Designing a minibinder against the ribonuclease P protein of Ferrovum

How does a small protein grip a surface where oily side chains, exposed backbone and charges lie side by side? Burying hydrocarbon is usually favorable, but each polar group covered along with it gives up water and needs a new partner. Our target, the ribonuclease P protein component from an unclassified Ferrovum, poses this problem with strands that carry F30, L32 and V80 alongside R40 and D78.

That paragraph's residues belong to this target sequence: MANEKSFVGCDFNAVLARRCGKRGKLFRLFALPNGLDYGRFGQTVAKKICPKAVSRNYMKRVTRQLFRKHASDLMGLDVVLMHQTPFTSFTYNDVALEFEYLVKAIQSCRDLSSI

Our starting binder, 94 residues long, is: SDDEEIARTIEALEEAADDPEALREAIARYDIVYETDNVITVRRPLSGGEYLAVFLLRDENGNWFVLPPGRVPPDFDVLAYARALDALMAEANQ

Backbone model:
Amino acid sequence: MANEKSFVGCDFNAVLARRCGKRGKLFRLFALPNGLDYGRFGQTVAKKICPKAVSRNYMKRVTRQLFRKHASDLMGLDVVLMHQTPFTSFTYNDVALEFEYLVKAIQSCRDLSSI
Amino acid sequence: SDDEEIARTIEALEEAADDPEALREAIARYDIVYETDNVITVRRPLSGGEYLAVFLLRDENGNWFVLPPGRVPPDFDVLAYARALDALMAEANQ
């Protein structure tokens, strides 16, 4: 086989990760353009981070509501949220401010068509 | 209706996501069109020629979660999209 000359390998993956993955104290947020006229939201909270199911469900409900609040800014994106820290020492305002910051930060994902 | 089927699918997969055996059983009801260590994509036809496409992603701790299902037109390149998600998750999980 000839030498590999494609950008599809590790260089593209690294650019994708930098433009489309952002991290705060509470969340890692990833986004990918979906070609649709609405956003989609997926999330996870590991049991080792938050062992009680009722608490995990609460965290998921809060972030789902925040996704809906920011729906116009997230239109056309599939958004993946990974919880890193329980909400126990944070106010709703703290959670909402980080979510908003990350929504602004992941807009760089939309520049993939220019790459 | 298709909207009721989509909502029921979201609920079922989200409830199953924390249990690998339940998740495997739940996805077996659909066409599994892409499967790697980080991404499983299932597809089901809807009325009018559209599809329901659901993307299941694996986090850095090995837990699966659901990117909510949505309608995709019949010409949506599900495989290309699944590969892009796979690359993103592989970078994110390092």
């Amino acid at each position: 086989m000839a030498n590999e000359k494609s950008f599809v390998g590790c260089d593209f993956n690294a650019v994708l990760a930098r433009r489309c993955g952002k991290r705060g104290k509470l969340f890692r947020l990833f986004a990918l353009p979906n070609g649709l006229d609405y956003g989609r939201f997926g999330q996870t909270v590991a049991k080792k981070i938050c062992p009680k199911a009722v608490s995990r469900n609460y965290m998921k409900r809060v972030t789902r509501q925040l996704f809906r609040k920011h729906a116009s800014d997230l239109m056309g994106l599939d958004v993946v949220l990974m919880h890193q820290t329980p909400f126990t020492s944070f106010t709703y305002n703290d959670v909402a401010l980080e979510f908003e910051y990350l929504v602004k930060a992941i807009q760089s994902c939309r520049d993939l068509s220019s790459i | 209706s298709d909207d009721e089927e989509i909502a029921r699918t979201i609920e079922a997969l989200e409830e199953a996501a924390d249990d690998p055996e339940a998740l495997r059983e739940a996805i077996a009801r659909y066409d599994i069109v892409y499967e790697t260590d980080n991404v499983i994509t299932v597809r089901r036809p809807l009325s009018g020629g559209e599809y329901l496409a659901v993307f299941l992603l694996r986090d850095e701790n090995g837990n699966w979660f659901v990117l909510p299902p949505g309608r995709v037109p019949p010409d949506f390149d599900v495989l290309a999209y699944a590969r892009a998600l796979d690359a993103l998750m592989a970078e994110a999980n390092q």

Every structure and outcome here comes from computation, with no affinity measured. Each mutant is compared with the parent sequence, meaning the best design so far. Edits always refer to the binder.

What happens with D59Q and L85G? Predicted binding is greatly reduced, and no reliable complex emerges. In the parent, D59 on strand 3 hydrogen-bonds to target T44, while L85 on helix 3 rests on target L32. Glutamine may overreach and glycine may loosen the helix, but the two effects cannot be separated.

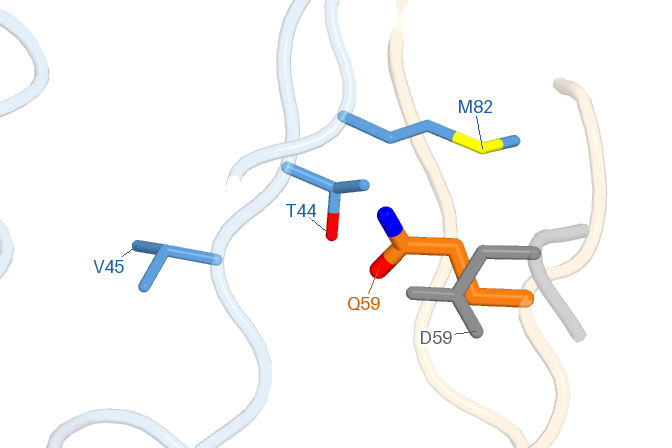
D59Q is overlaid on the parent's pose, with the old side chain gray, the new one orange, and target T44, V45 and M82 blue. Only one of the repeated predictions is pictured each time, with dashes for its possible hydrogen bonds; the text goes by what most predictions agree on, which may be fewer bonds.

How about F55A with M89Q? Predicted binding is sharply reduced, leaving the binder's placement uncertain. F55 only grazes target R40, and M89 lies against target M82. Both edits remove hydrophobic surface, which could matter to the interface or to the binder's own fold.

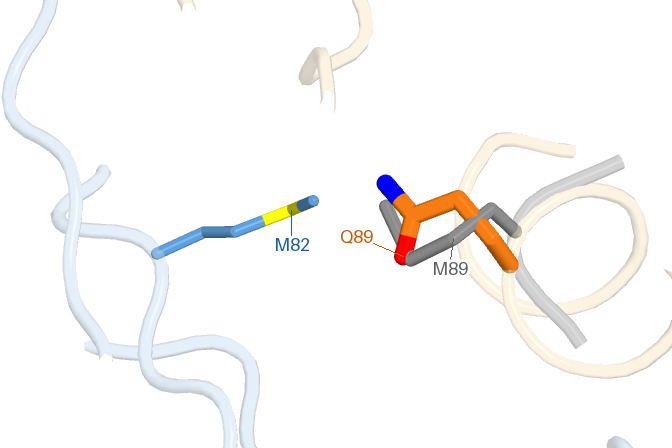
M89Q is overlaid on the parent's pose beside target M82.

What do P73G and L88Y do? They greatly reduce predicted binding, with no dependable arrangement to inspect. Loop residue P73 hardly reaches target L36, but L88 on helix 3 sits among target L16, C20 and F30, a nonpolar patch that may not suit a hydroxyl.

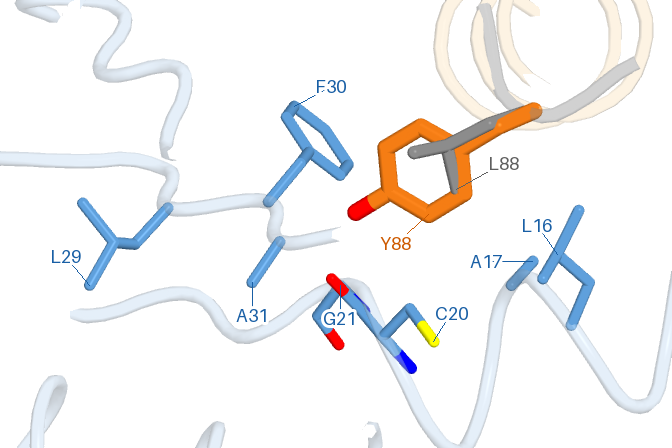
L88Y is overlaid on the parent's pose near target L16, C20 and F30.

And P68S with L88F? Predicted binding is greatly improved. On strand 4, P68 lay against target F41 and G42, whereas S68 makes a backbone-to-backbone hydrogen bond with F41. F88 spreads across target L16, A17, F30, A31 and L32, a plausible home for a nonpolar ring. Binder F55 also settles on target R40, and binder V72 and F76 on target L36, although binder F65 leaves target M82. Neither edit can claim the gain alone, and both enter the parent sequence.

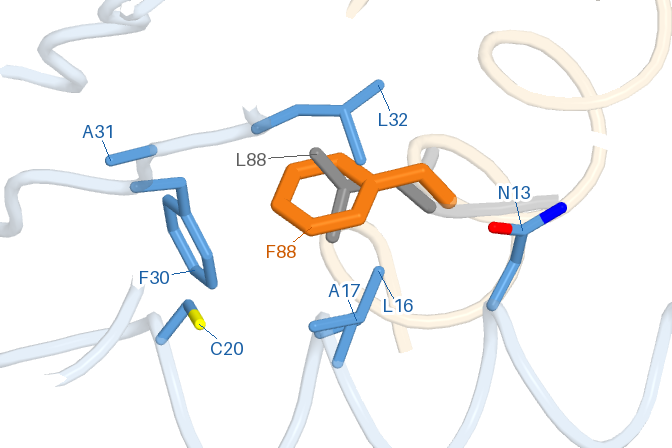
L88F is shown with target L16, A17, F30, A31 and L32.

Where do F65L and F88Y take us? Predicted binding is much reduced, and the model finds no convincing fit. F65 on strand 4 covers target G42, Q43, T44 and V80. Leucine may cover that stretch less well, while tyrosine brings a polar group to the patch around position 88.

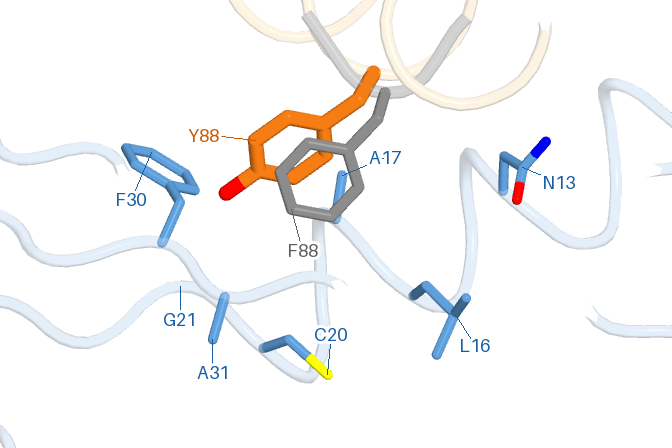
F88Y is overlaid on the parent's pose near target L16, A17 and F30.

What follows from F55V and F88W? Predicted binding is strongly reduced, with no trustworthy new contacts. Valine may fall short of target R40, and tryptophan may be too bulky beside target F30 and L32. Either could be responsible.

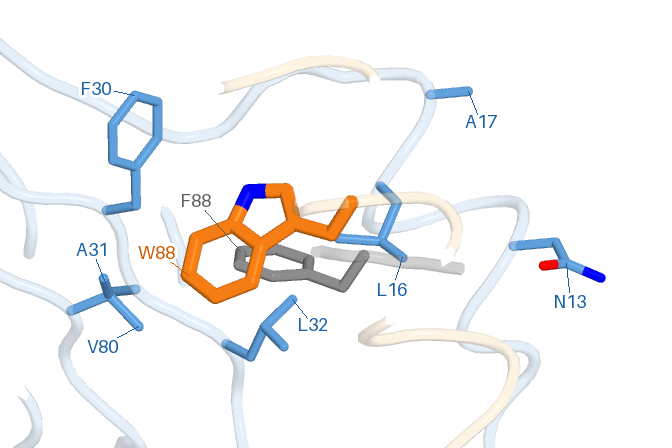
F88W is shown with target L16, F30, L32 and V80.

What does A92D do alone? It greatly reduces predicted binding, and the complex is no longer well defined. A92 on helix 3 touches target F30, so the likely cost is pressing a water-loving carboxylate against an aromatic ring.

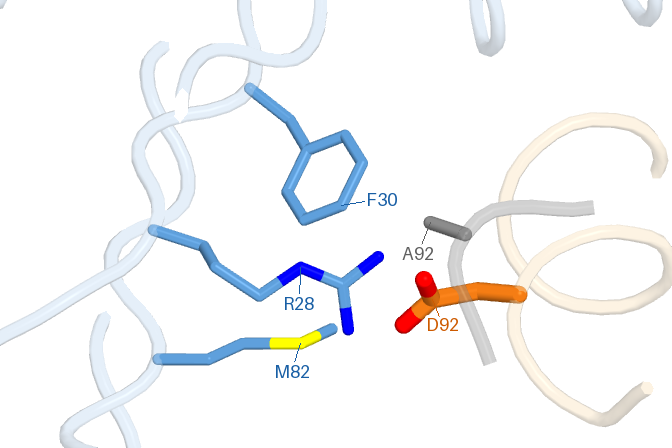
A92D is overlaid on the parent's pose near target R28, F30 and M82.

And F88Y by itself? Predicted binding is again greatly reduced, without a credible docked structure. A single hydroxyl is the only difference, and it presumably finds neither room nor a partner among target L16, A17, F30, A31 and L32. Tyrosine here could also account for both earlier mutants that contain it.

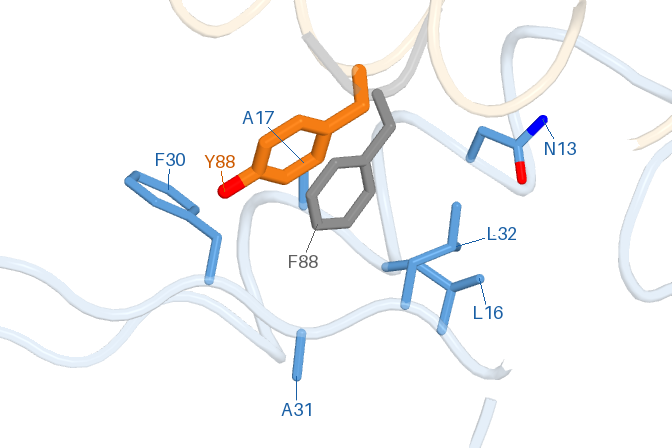
F88Y is overlaid on the parent's pose near target L16, A17, F30 and L32.

What if we combine D59E and F76Y? Predicted binding is heavily reduced, and the binder has no settled position. Glutamate keeps the charge of D59, but its extra carbon may spoil the hydrogen bond to target T44. Tyrosine adds a hydroxyl to the loop ring lying on target L36. This pair alone cannot tell us which matters.

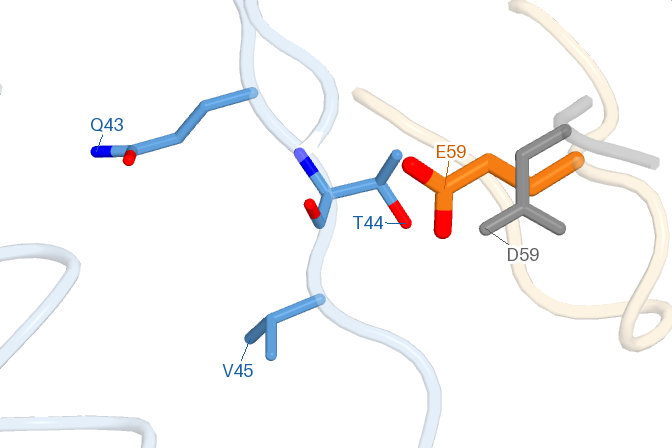
D59E is overlaid on the parent's pose near target Q43, T44 and V45.

How does Y81Q fare? Predicted binding is greatly reduced, with no reliable interface left to read. Y81 on helix 3 leans on target L32 and N34 and hydrogen-bonds to target D78. Glutamine can form hydrogen bonds too, but is probably too short to do both jobs.

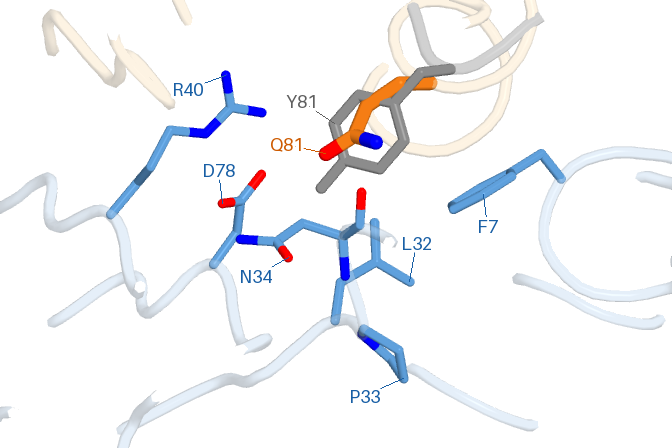
Y81Q is overlaid on the parent's pose near target L32, N34 and D78.

What about F76Y with Y81R? Predicted binding is improved. R81 replaces the hydrogen bond to target D78 with a salt bridge, stays against target N34 and bonds to the backbone of target P33. Y76 remains on target L36 and adds hydrogen bonds to target R40 and the backbone of target N34. These links apparently outweigh placing R81 near the like charge of target R40 and loosening binder V72 from target L36. Both edits are carried forward, and D59E becomes the likelier culprit in the earlier pair.

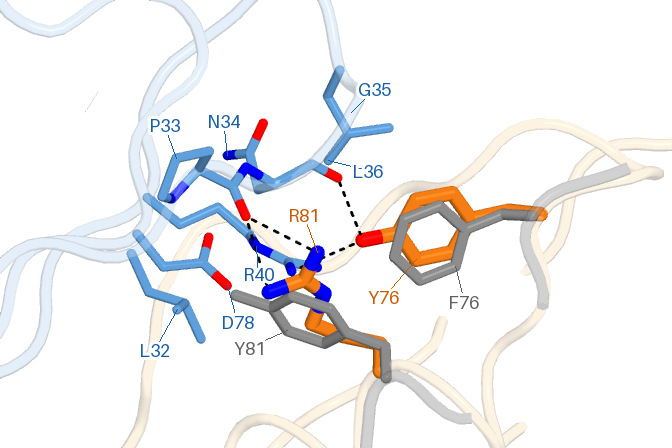
Y81R and F76Y are shown with target P33, N34, L36, R40 and D78.

What comes of F65T and L67V? Predicted binding is sharply reduced, and the docking becomes uncertain. In the parent, F65 covers target G42 to T44 and V80, while L67 meets target R40, F41 and D78. Both replacements suit a strand, but may be too short to fill those spaces.

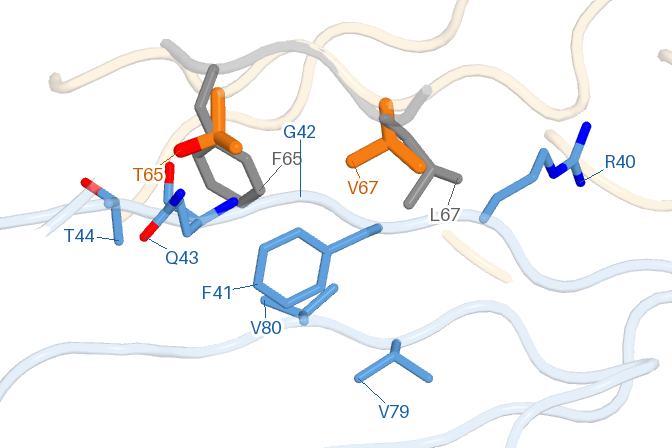
L67V and F65T are overlaid on the parent's pose near target R40, F41, T44 and V80.

Then what of L67W and L85F? Predicted binding is greatly reduced here too. W67 reaches target V79 and V80 and bonds to the V79 backbone. F85 meets target F30 and V80, where leucine only brushed target L32 and D78. But the binder shifts. Despite gains such as a salt bridge from its D18 to target K47, its F55 leaves target R40 and its D59 leaves target T44. The added bulk seems to create contacts at the expense of a better seating.

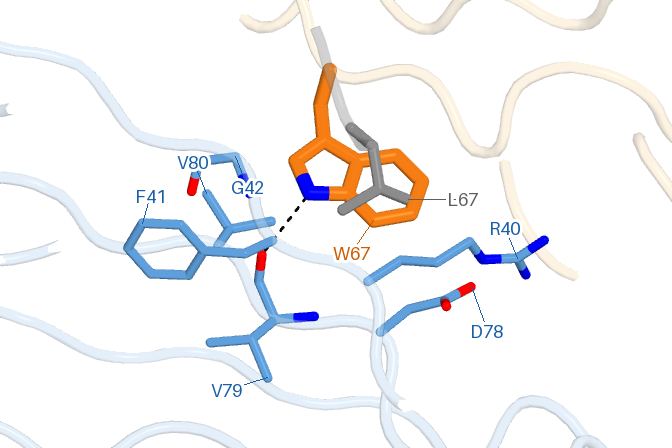
L67W is shown with target R40, G42, D78, V79 and V80.

What should we expect from V72A and F88A? Predicted binding is essentially unchanged. Loop position 72 only skims the target either way. A88 keeps contact with target F30 and L32 but loses A17 and A31, while binder M89 now meets F30, perhaps compensating. The ring thus looks dispensable in this setting, though the parent sequence retains V72 and F88.

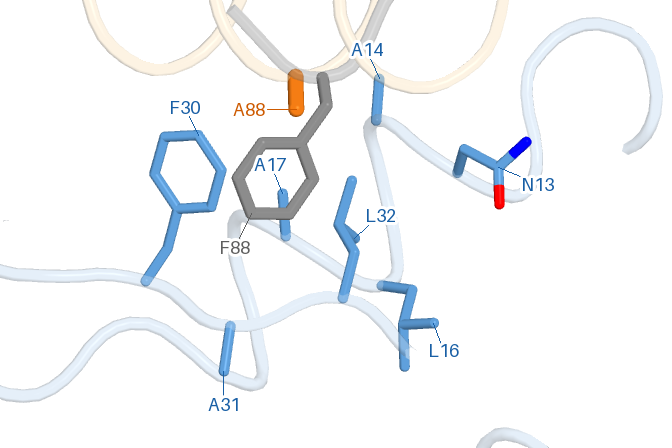
F88A is shown with target A17, F30, A31 and L32.

How does the design respond to A92I? Predicted binding is improved. Alanine touched target F30 and made a backbone hydrogen bond to target R28, whereas isoleucine spans target F30 and M82. Nearby, binder E91 trades target A17 for N13. Together with A92D, this suggests a site that rewards hydrocarbon, and I92 joins the parent sequence.

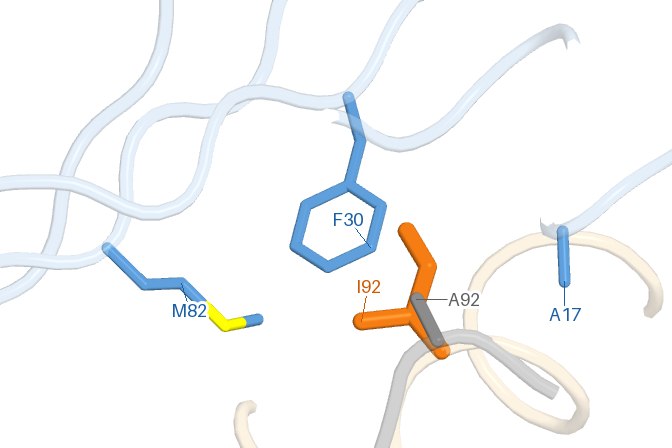
A92I is shown with target A17, F30 and M82.

What is the effect of F65K with L67S? Predicted binding is severely reduced, and no clear complex forms. Lysine puts a charge where a ring covered target V80, and serine offers little to replace leucine against target R40, F41 and D78. Lost nonpolar packing is a reasonable explanation.

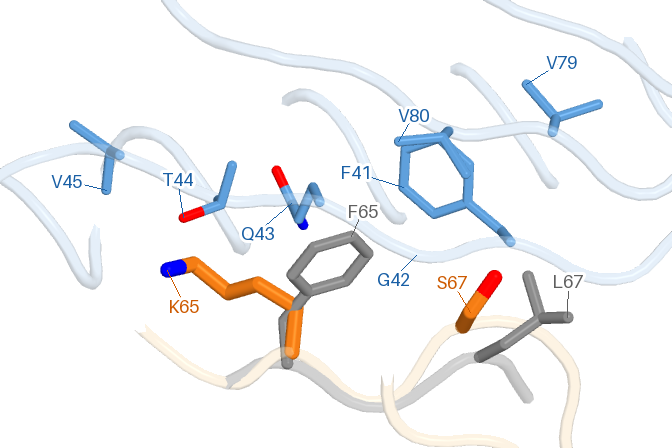
L67S and F65K are overlaid on the parent's pose near target F41, G42, T44 and V80.

What happens if S68P restores the original proline? Predicted binding is about unchanged, and S68 stays. The backbone hydrogen bond to target F41 survives, presumably through the binder's carbonyl, since proline has no amide hydrogen. This points toward L88F as the source of the earlier gain, although the tolerance of A88 leaves room for doubt.

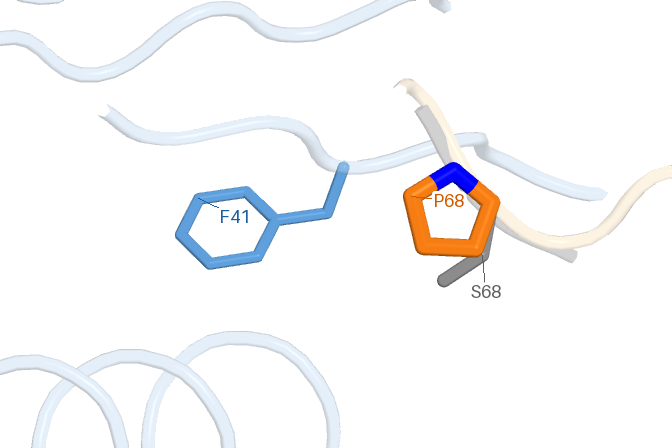
S68P is shown with target F41.

And D59N with L67K? Predicted binding is greatly reduced, with no secure placement. Asparagine removes the charge from the partner of target T44. Lysine might pair with target D78, but would also approach the positive target R40 in a space that leucine filled. Either edit may be at fault.

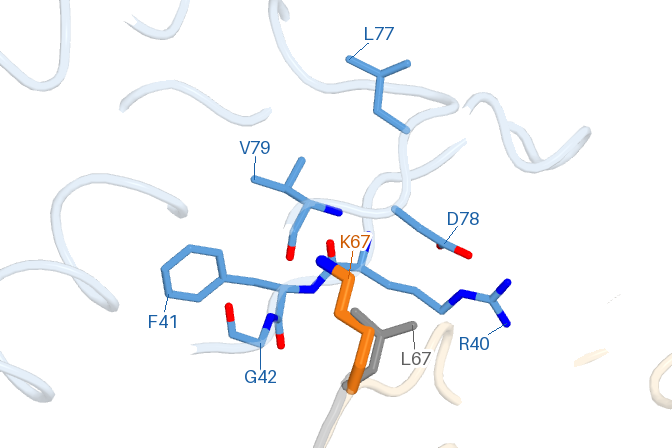
L67K is overlaid on the parent's pose near target R40, F41 and D78.

The best design overall carries P68S, F76Y, Y81R, L88F and A92I, and its predicted binding is greatly improved over the start, with a confidently modelled interface. Its sequence is: SDDEEIARTIEALEEAADDPEALREAIARYDIVYETDNVITVRRPLSGGEYLAVFLLRDENGNWFVLSPGRVPPDYDVLARARALDAFMAEINQ

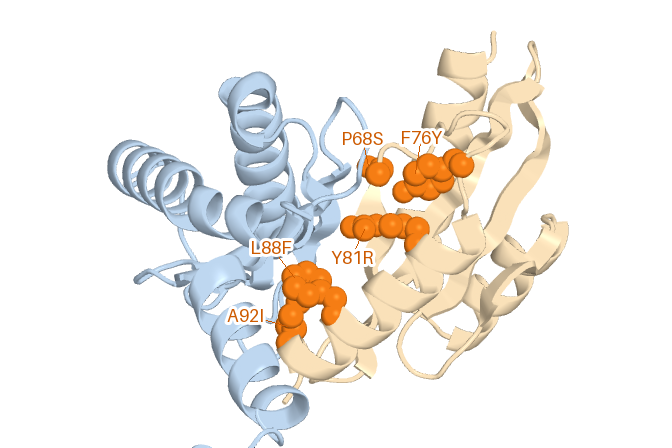
The final complex shows the target in pale blue and the binder in pale orange, with side chains that differ from the start as orange spheres.

So what does this target want? Along the binder's strands, the predictions favor aspartate at 59 facing target T44, phenylalanine at 65 and leucine at 67 lying on the target's sheet, and a backbone hydrogen bond from 68 to target F41, which serine or proline can supply. The preferences at 59, 65 and 67 rest on paired edits. Around target L36, R40 and D78, the favored combination is tyrosine at 76 with arginine at 81, both long enough to pack and reach polar partners.

Against target F30, the predictions favor nonpolar side chains on helix 3: phenylalanine at 88, with alanine tolerated, and isoleucine at 92. They disfavor tyrosine at 88, aspartate at 92, glutamine at 81, small or polar replacements at 65 and 67 together, and added bulk at 67 and 85 that shifts the binder.